Engineer: The target is an Actinomycetes (S)-ureidoglycine aminohydrolase cupin domain-containing protein: MSGTTIPEIVYDAAPETRELTVLGPRTSSLAGAPVESVHVLHRNPGGRSGIWECTPGRFDSARNGDTELMHFIAGAGTITTADGTVHDIRPGVVLVAPDGWRGTWDISETVRKVYTIWATSTE

The starting minibinder is: QAFSANETFDERYRRAVERMKELARKHGLDVSKLDKVPVEDALKEAFLENMSNGGDEARMLSVLRRFLQ

Analyst: All structures and binding effects here are model predictions, so experiments might show something different.

Engineer: The first candidate changes the binder's A to P at position 5, R to K at position 12 and S to T at position 52. A5 grazes target T120, R12 contacts target G65 and D66, and S52 hydrogen-bonds to target N64 and D66. How's binding affected?

Analyst: Negatively, by prediction, so the starting design stays. K12 still bonds to target G65 but loses the D66 salt bridge, which may contribute.

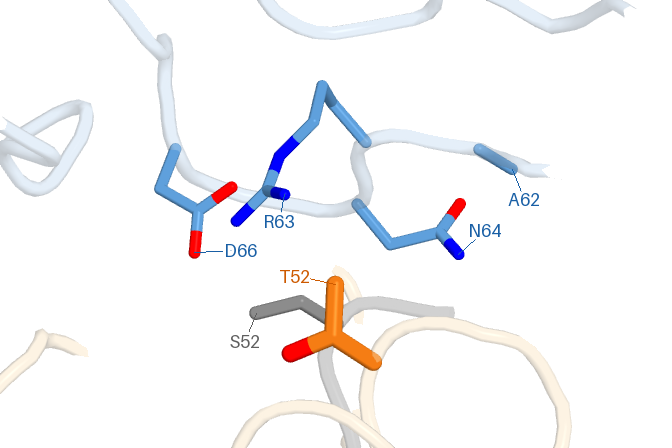
S to T at position 52, with the old side chain gray, the new one orange and target residues, including N64 and D66, blue. Only one of the repeated predictions is pictured each time, with dashes for its possible hydrogen bonds; the text follows the consensus of the predictions, so the two can differ.

Engineer: Next come R to T at position 12, S to T at position 52 and G to Y at position 54, a loop glycine brushing target N64. Does this improve binding, or is it a liability?

Analyst: It's a severe predicted liability. No reliable pose emerges, so the cause is unclear, though T12 is probably too short to replace arginine against target D66.

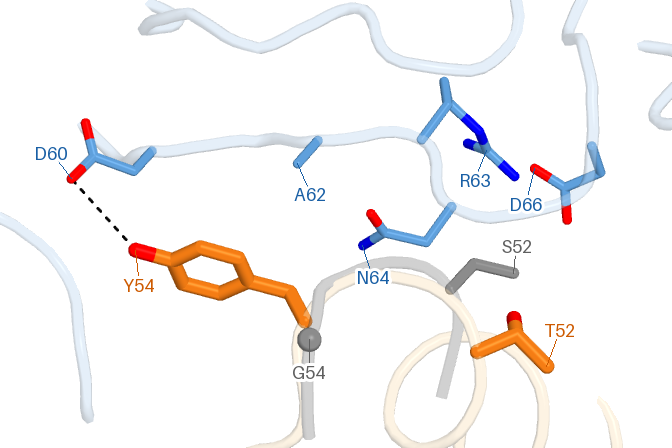
S to T at position 52 and G to Y at position 54, near target R63, N64 and D66.

Engineer: Rate F to I at position 9, N to M at position 53 and R to S at position 66. The originals lie against target P45 through R48, S61 and A62, and V22 through G24, respectively.

Analyst: Very harmful, most likely. The predicted placement is too uncertain to reveal which substitution matters.

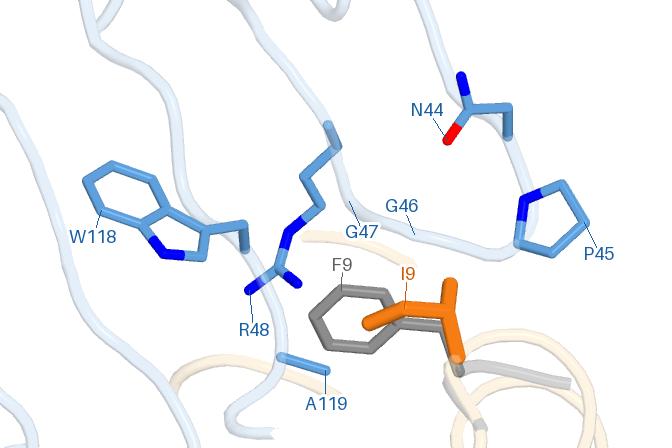
F to I at position 9, near target P45, R48 and W118.

Engineer: In helix 3, K44 sits near target R43, and N53 touches target S61 and A62. With K to L at position 44 and N to E at position 53, is binding better, worse or the same?

Analyst: Better, as modelled, making this the running best. L44 rests against target R43, while E53 salt-bridges target R26 and hydrogen-bonds to S61. Removing a repulsion and adding an attraction could both help.

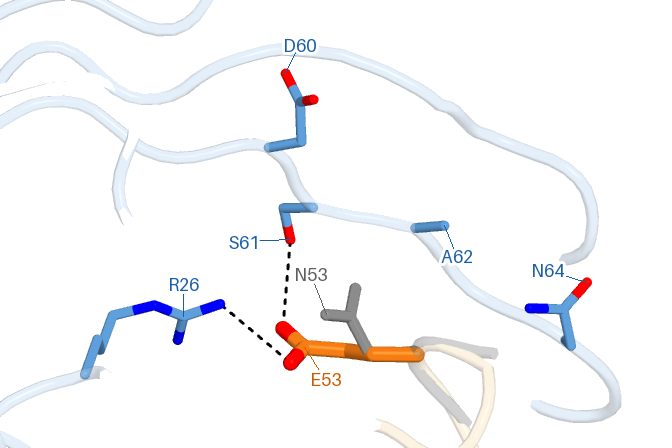
N to E at position 53, near target R26 and S61.

Engineer: Suppose the running best acquires S to T at position 52, beside target N64 and D66, and G to L at position 55, a loop site without a steady partner. Which way would binding move?

Analyst: Downward, the prediction says. T52 meets target R63 but loses a backbone bond to N64, and L55 only skims target R26. The loop may need glycine's flexibility.

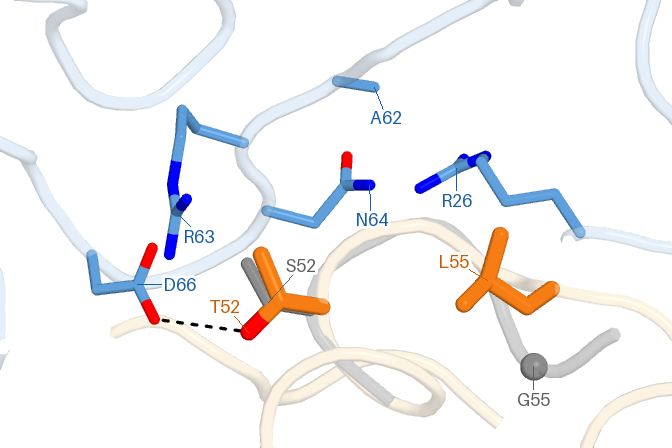
S to T at position 52 and G to L at position 55, near target R26, R63 and N64.

Engineer: Take L to I at position 43, S to T at position 52 and F to L at position 67. L43 has no lasting target contact, while F67, in helix 4, covers target T21 and L23. Does this help or hurt?

Analyst: It's predicted to hurt badly. I43 stays unengaged, T52 behaves as in the previous candidate, and L67 loses both contacts. Leucine may lack the ring's reach.

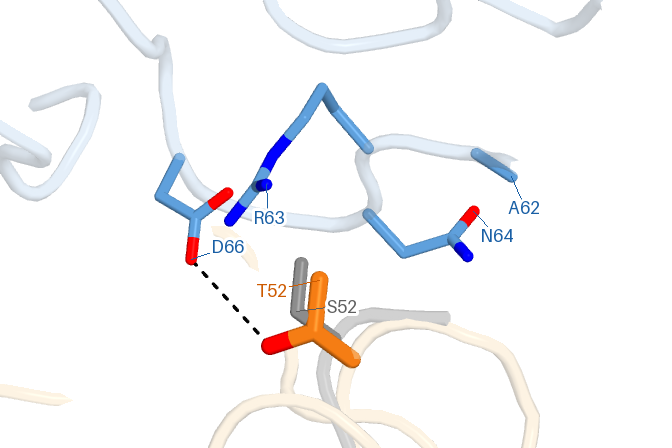
S to T at position 52, near target R63, N64 and D66.

Engineer: Binder D41 contacts target V40 and R43, L44 also meets R43, and E53 pairs with target R26. How's binding affected by D to Y at position 41, L to W at position 44 and E to W at position 53?

Analyst: Very negatively, in the prediction, with no dependable pose. Lost charge pairs and added bulk are plausible causes.

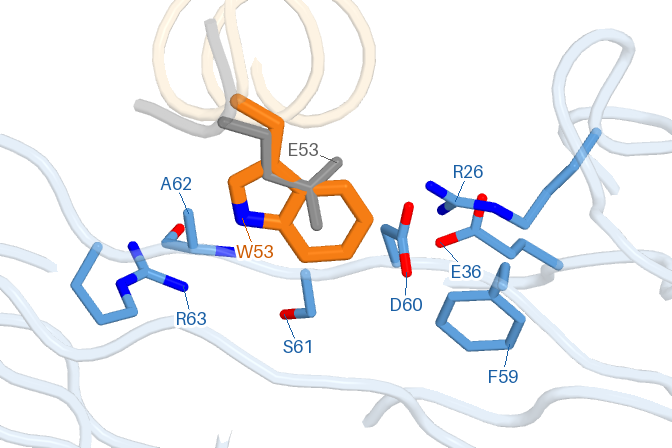
E to W at position 53, near target R26, E36 and S61.

Engineer: Consider F to E at position 9, Y to Q at position 13 and R to Y at position 59. In helix 1, F9 now lacks a steady partner, and Y13 touches target R43, N44 and G47. In helix 4, R59 pairs with target E36 but sits near positive R26. Improvement or liability?

Analyst: A predicted improvement, and all three carry forward. E9 salt-bridges target R48, and Q13 stays against target R43. Y59 lies along target P25, R26 and T27 and hydrogen-bonds to E36. Better charge matching may explain the gain, though no substitution is isolated.

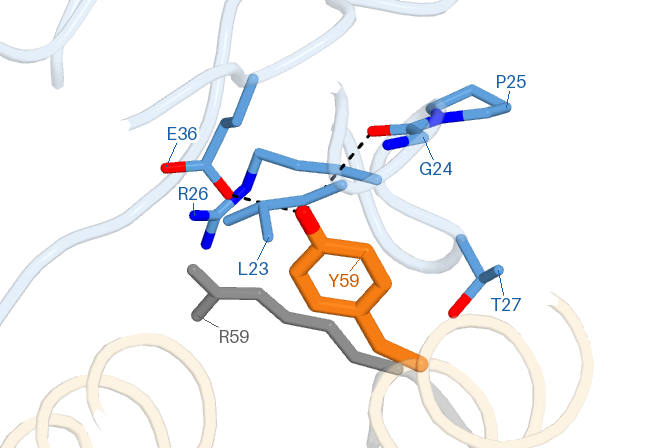
R to Y at position 59, near target P25, R26, T27 and E36.

Engineer: Rate E to R at position 45, A to S at position 46 and E to Q at position 53. E45 engages target V40, R43, R48 and Y115, A46 touches target L23, and E53 pairs with target R26.

Analyst: Very harmful, by prediction. The binder docks differently, with R45 at target D60, S46 at target N64 and Q53 around target W52 and Y115. Reversing a charge that faces two arginines probably disfavors the original arrangement.

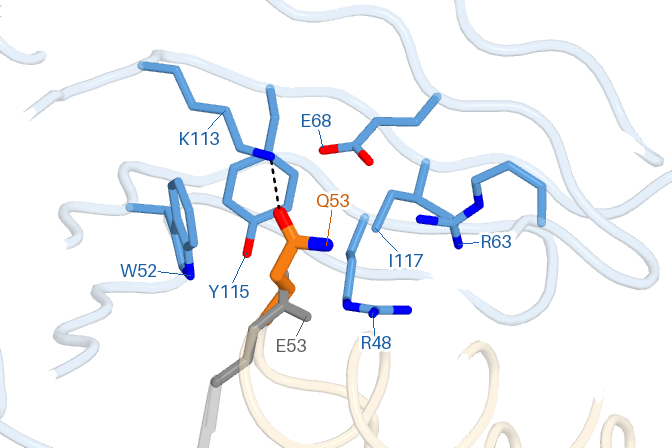
E to Q at position 53, with the old binder overlaid on the new pose, near target W52, Y115 and I117.

Engineer: Binder A5 contacts target T120 and S121, E40 grazes target T21, and E49 salt-bridges target R48 and R63 close to acidic D66 and E68. Is a candidate with A to N at position 5, E to Y at position 40 and E to I at position 49 better, worse or the same?

Analyst: Better, as computed, and it becomes the running best. N5 makes only glancing contacts, Y40 has no steady ones, and I49 brushes target R48, W52 and Y115. Relief of acidic repulsion may outweigh the lost salt bridges, but the contacts don't settle it.

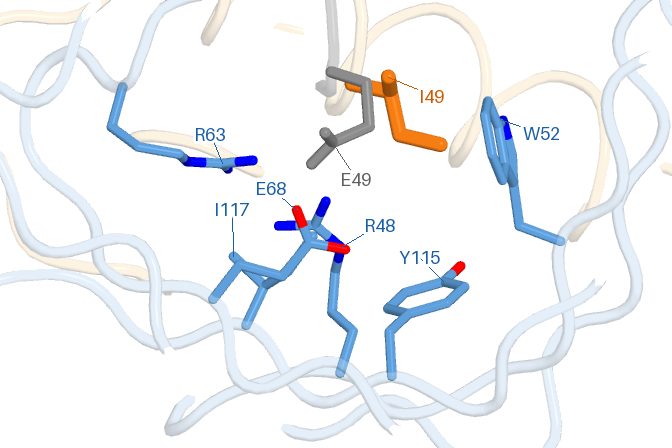
E to I at position 49, near target R48, W52, E68 and Y115.

Engineer: Where would binding move with P to K at position 38, N to A at position 50 and S to T at position 52? Of these, only S52 holds the target, through R63, N64 and D66.

Analyst: Probably nowhere; predicted binding stays about level, so none is kept. K38 and A50 remain unengaged, and T52 retains bonds to target N64 and D66, perhaps helped by keeping a hydroxyl.

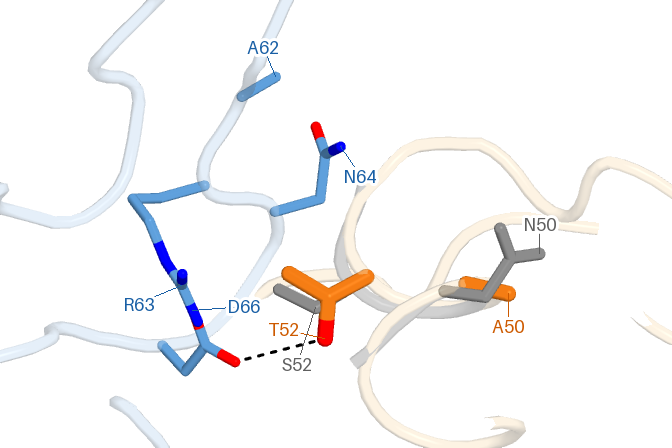
S to T at position 52 and N to A at position 50, with target R63, N64 and D66.

Engineer: Do F to E at position 3, R to M at position 12 and D to W at position 41 help or hurt? F3 skims target N64, while R12 and D41 salt-bridge target D66 and R43, respectively.

Analyst: They're expected to hurt greatly. E3 finds no partner, M12 touches only target A119, and W41 rests on target V40 and R43. Packing apparently can't replace the charge pairs.

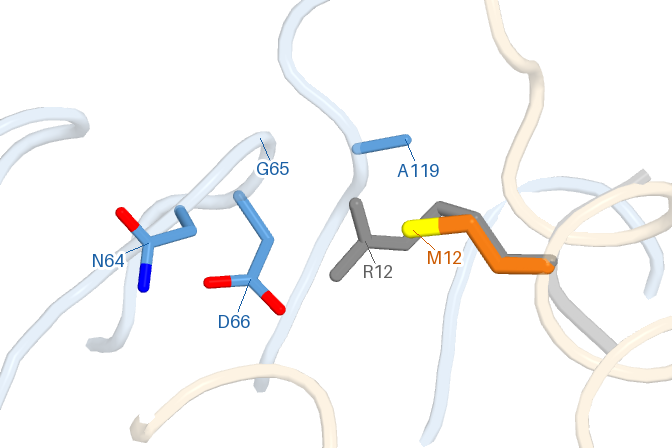
R to M at position 12, near target G65, D66 and A119.

Engineer: How's binding affected by E to W at position 9, D to M at position 10 and E to L at position 45? Both glutamates pair with target R48, and D10 shares a backbone bond with target P45.

Analyst: Very negatively, as modelled. The binder shifts, putting W9 on target G24 and P25 and L45 on target E36, with M10 unengaged. The acids probably help set its orientation.

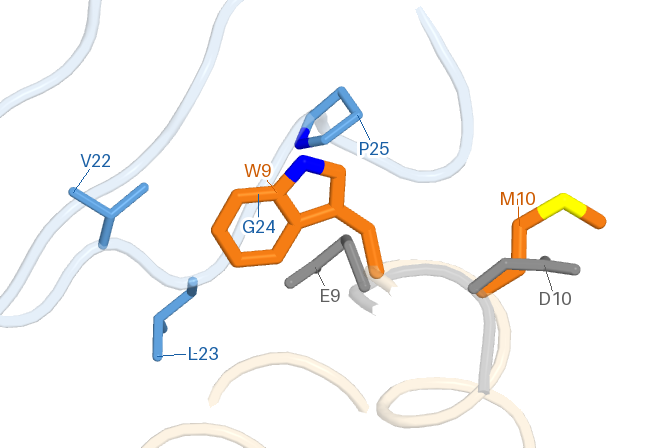
E to W at position 9 and D to M at position 10, with the old binder overlaid on the new pose and target G24 and P25 drawn.

Engineer: Binder E9 and D41 pair with target R48 and R43, and Y59 covers target P25 through T27. Do E to F at position 9, D to E at position 41 and Y to Q at position 59 improve binding, or are they a liability?

Analyst: A major predicted liability. F9 fills the same patch without a salt bridge, and E41 keeps target R43 but leaves V40. Q59 bonds to target T27 but gives up P25 and E36. Any of these losses could matter.

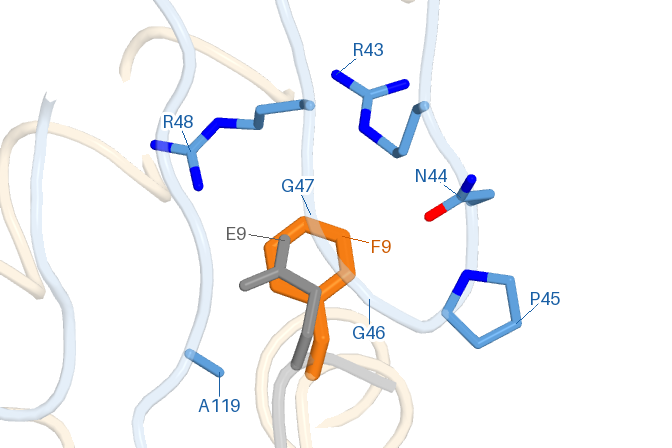
E to F at position 9, near target R43, P45 and R48.

Engineer: Rate A to Q at position 2, E to M at position 7 and S to T at position 52. In the opening loop, A2 has no steady partner and E7 grazes target A119 and S121. S52 bonds to target R63, N64 and D66.

Analyst: Neutral is the expectation, so the running best stands. Q2 and M7 gain no contacts, and T52 still bonds to target N64 and D66, which may explain the tie.

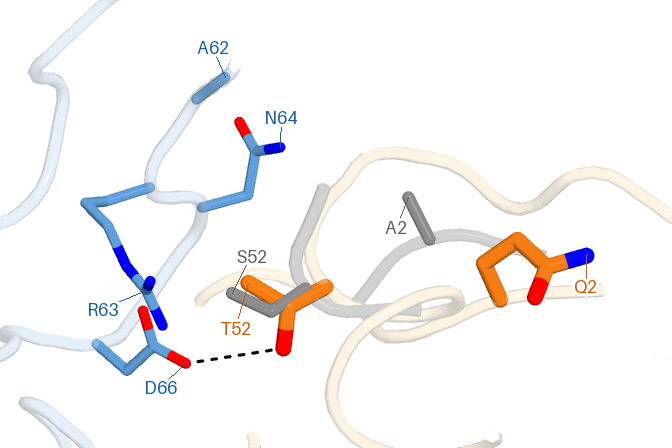
S to T at position 52 and A to Q at position 2, with target R63, N64 and D66.

Engineer: Now combine A to Q at position 2 and S to T at position 52 with R to K at position 14, a helix 1 site without stable target contact. Better, worse or the same as the running best?

Analyst: About the same, by prediction, and nothing carries forward. Q2 and K14 stay off the interface, while T52 holds target N64 and D66. Threonine seems tolerated here.

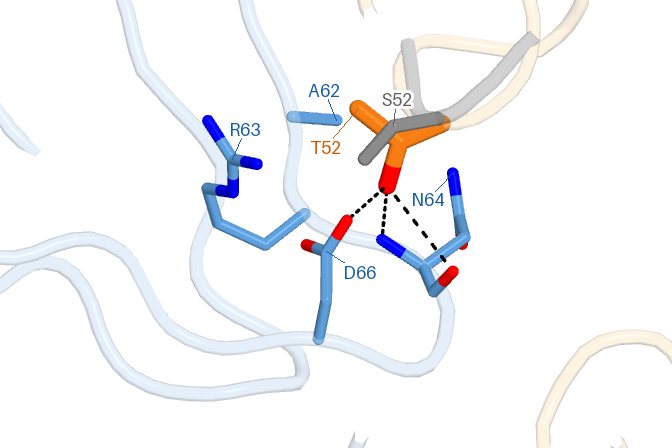
S to T at position 52, near target N64 and D66.

Engineer: Which design is best overall?

Analyst: This one, predicted to bind far better than the start: QAFSNNETEDERQRRAVERMKELARKHGLDVSKLDKVPVYDALLEAFLINMSEGGDEAYMLSVLRRFLQ

It carries N5, E9, Q13, Y40, L44, I49, E53 and Y59, and its interface is modelled with confidence.

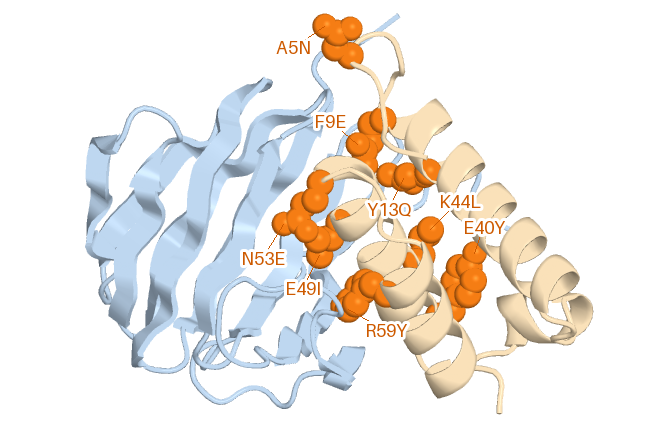
The final complex, with the target pale blue, the binder pale orange and side chains that differ from the start as orange spheres.

Engineer: What does this target want from a binder?

Analyst: The predictions favor acids at binder positions 9, 41, 45 and 53, facing target R48, R43 and R26, and arginine at 12 for target D66. They favor leucine at 44 against target R43, tyrosine at 59 along target P25 through T27, and phenylalanine at 67 over target T21 and L23. A small hydroxyl side chain suits 52, beside target N64 and D66, and a nonpolar one may suit 49.

Because substitutions come in groups, each preference is an inference. The predictions argue against removing or reversing those anchoring charges, trading them for bulky hydrophobic groups, or giving up the aromatic rings at 59 and 67.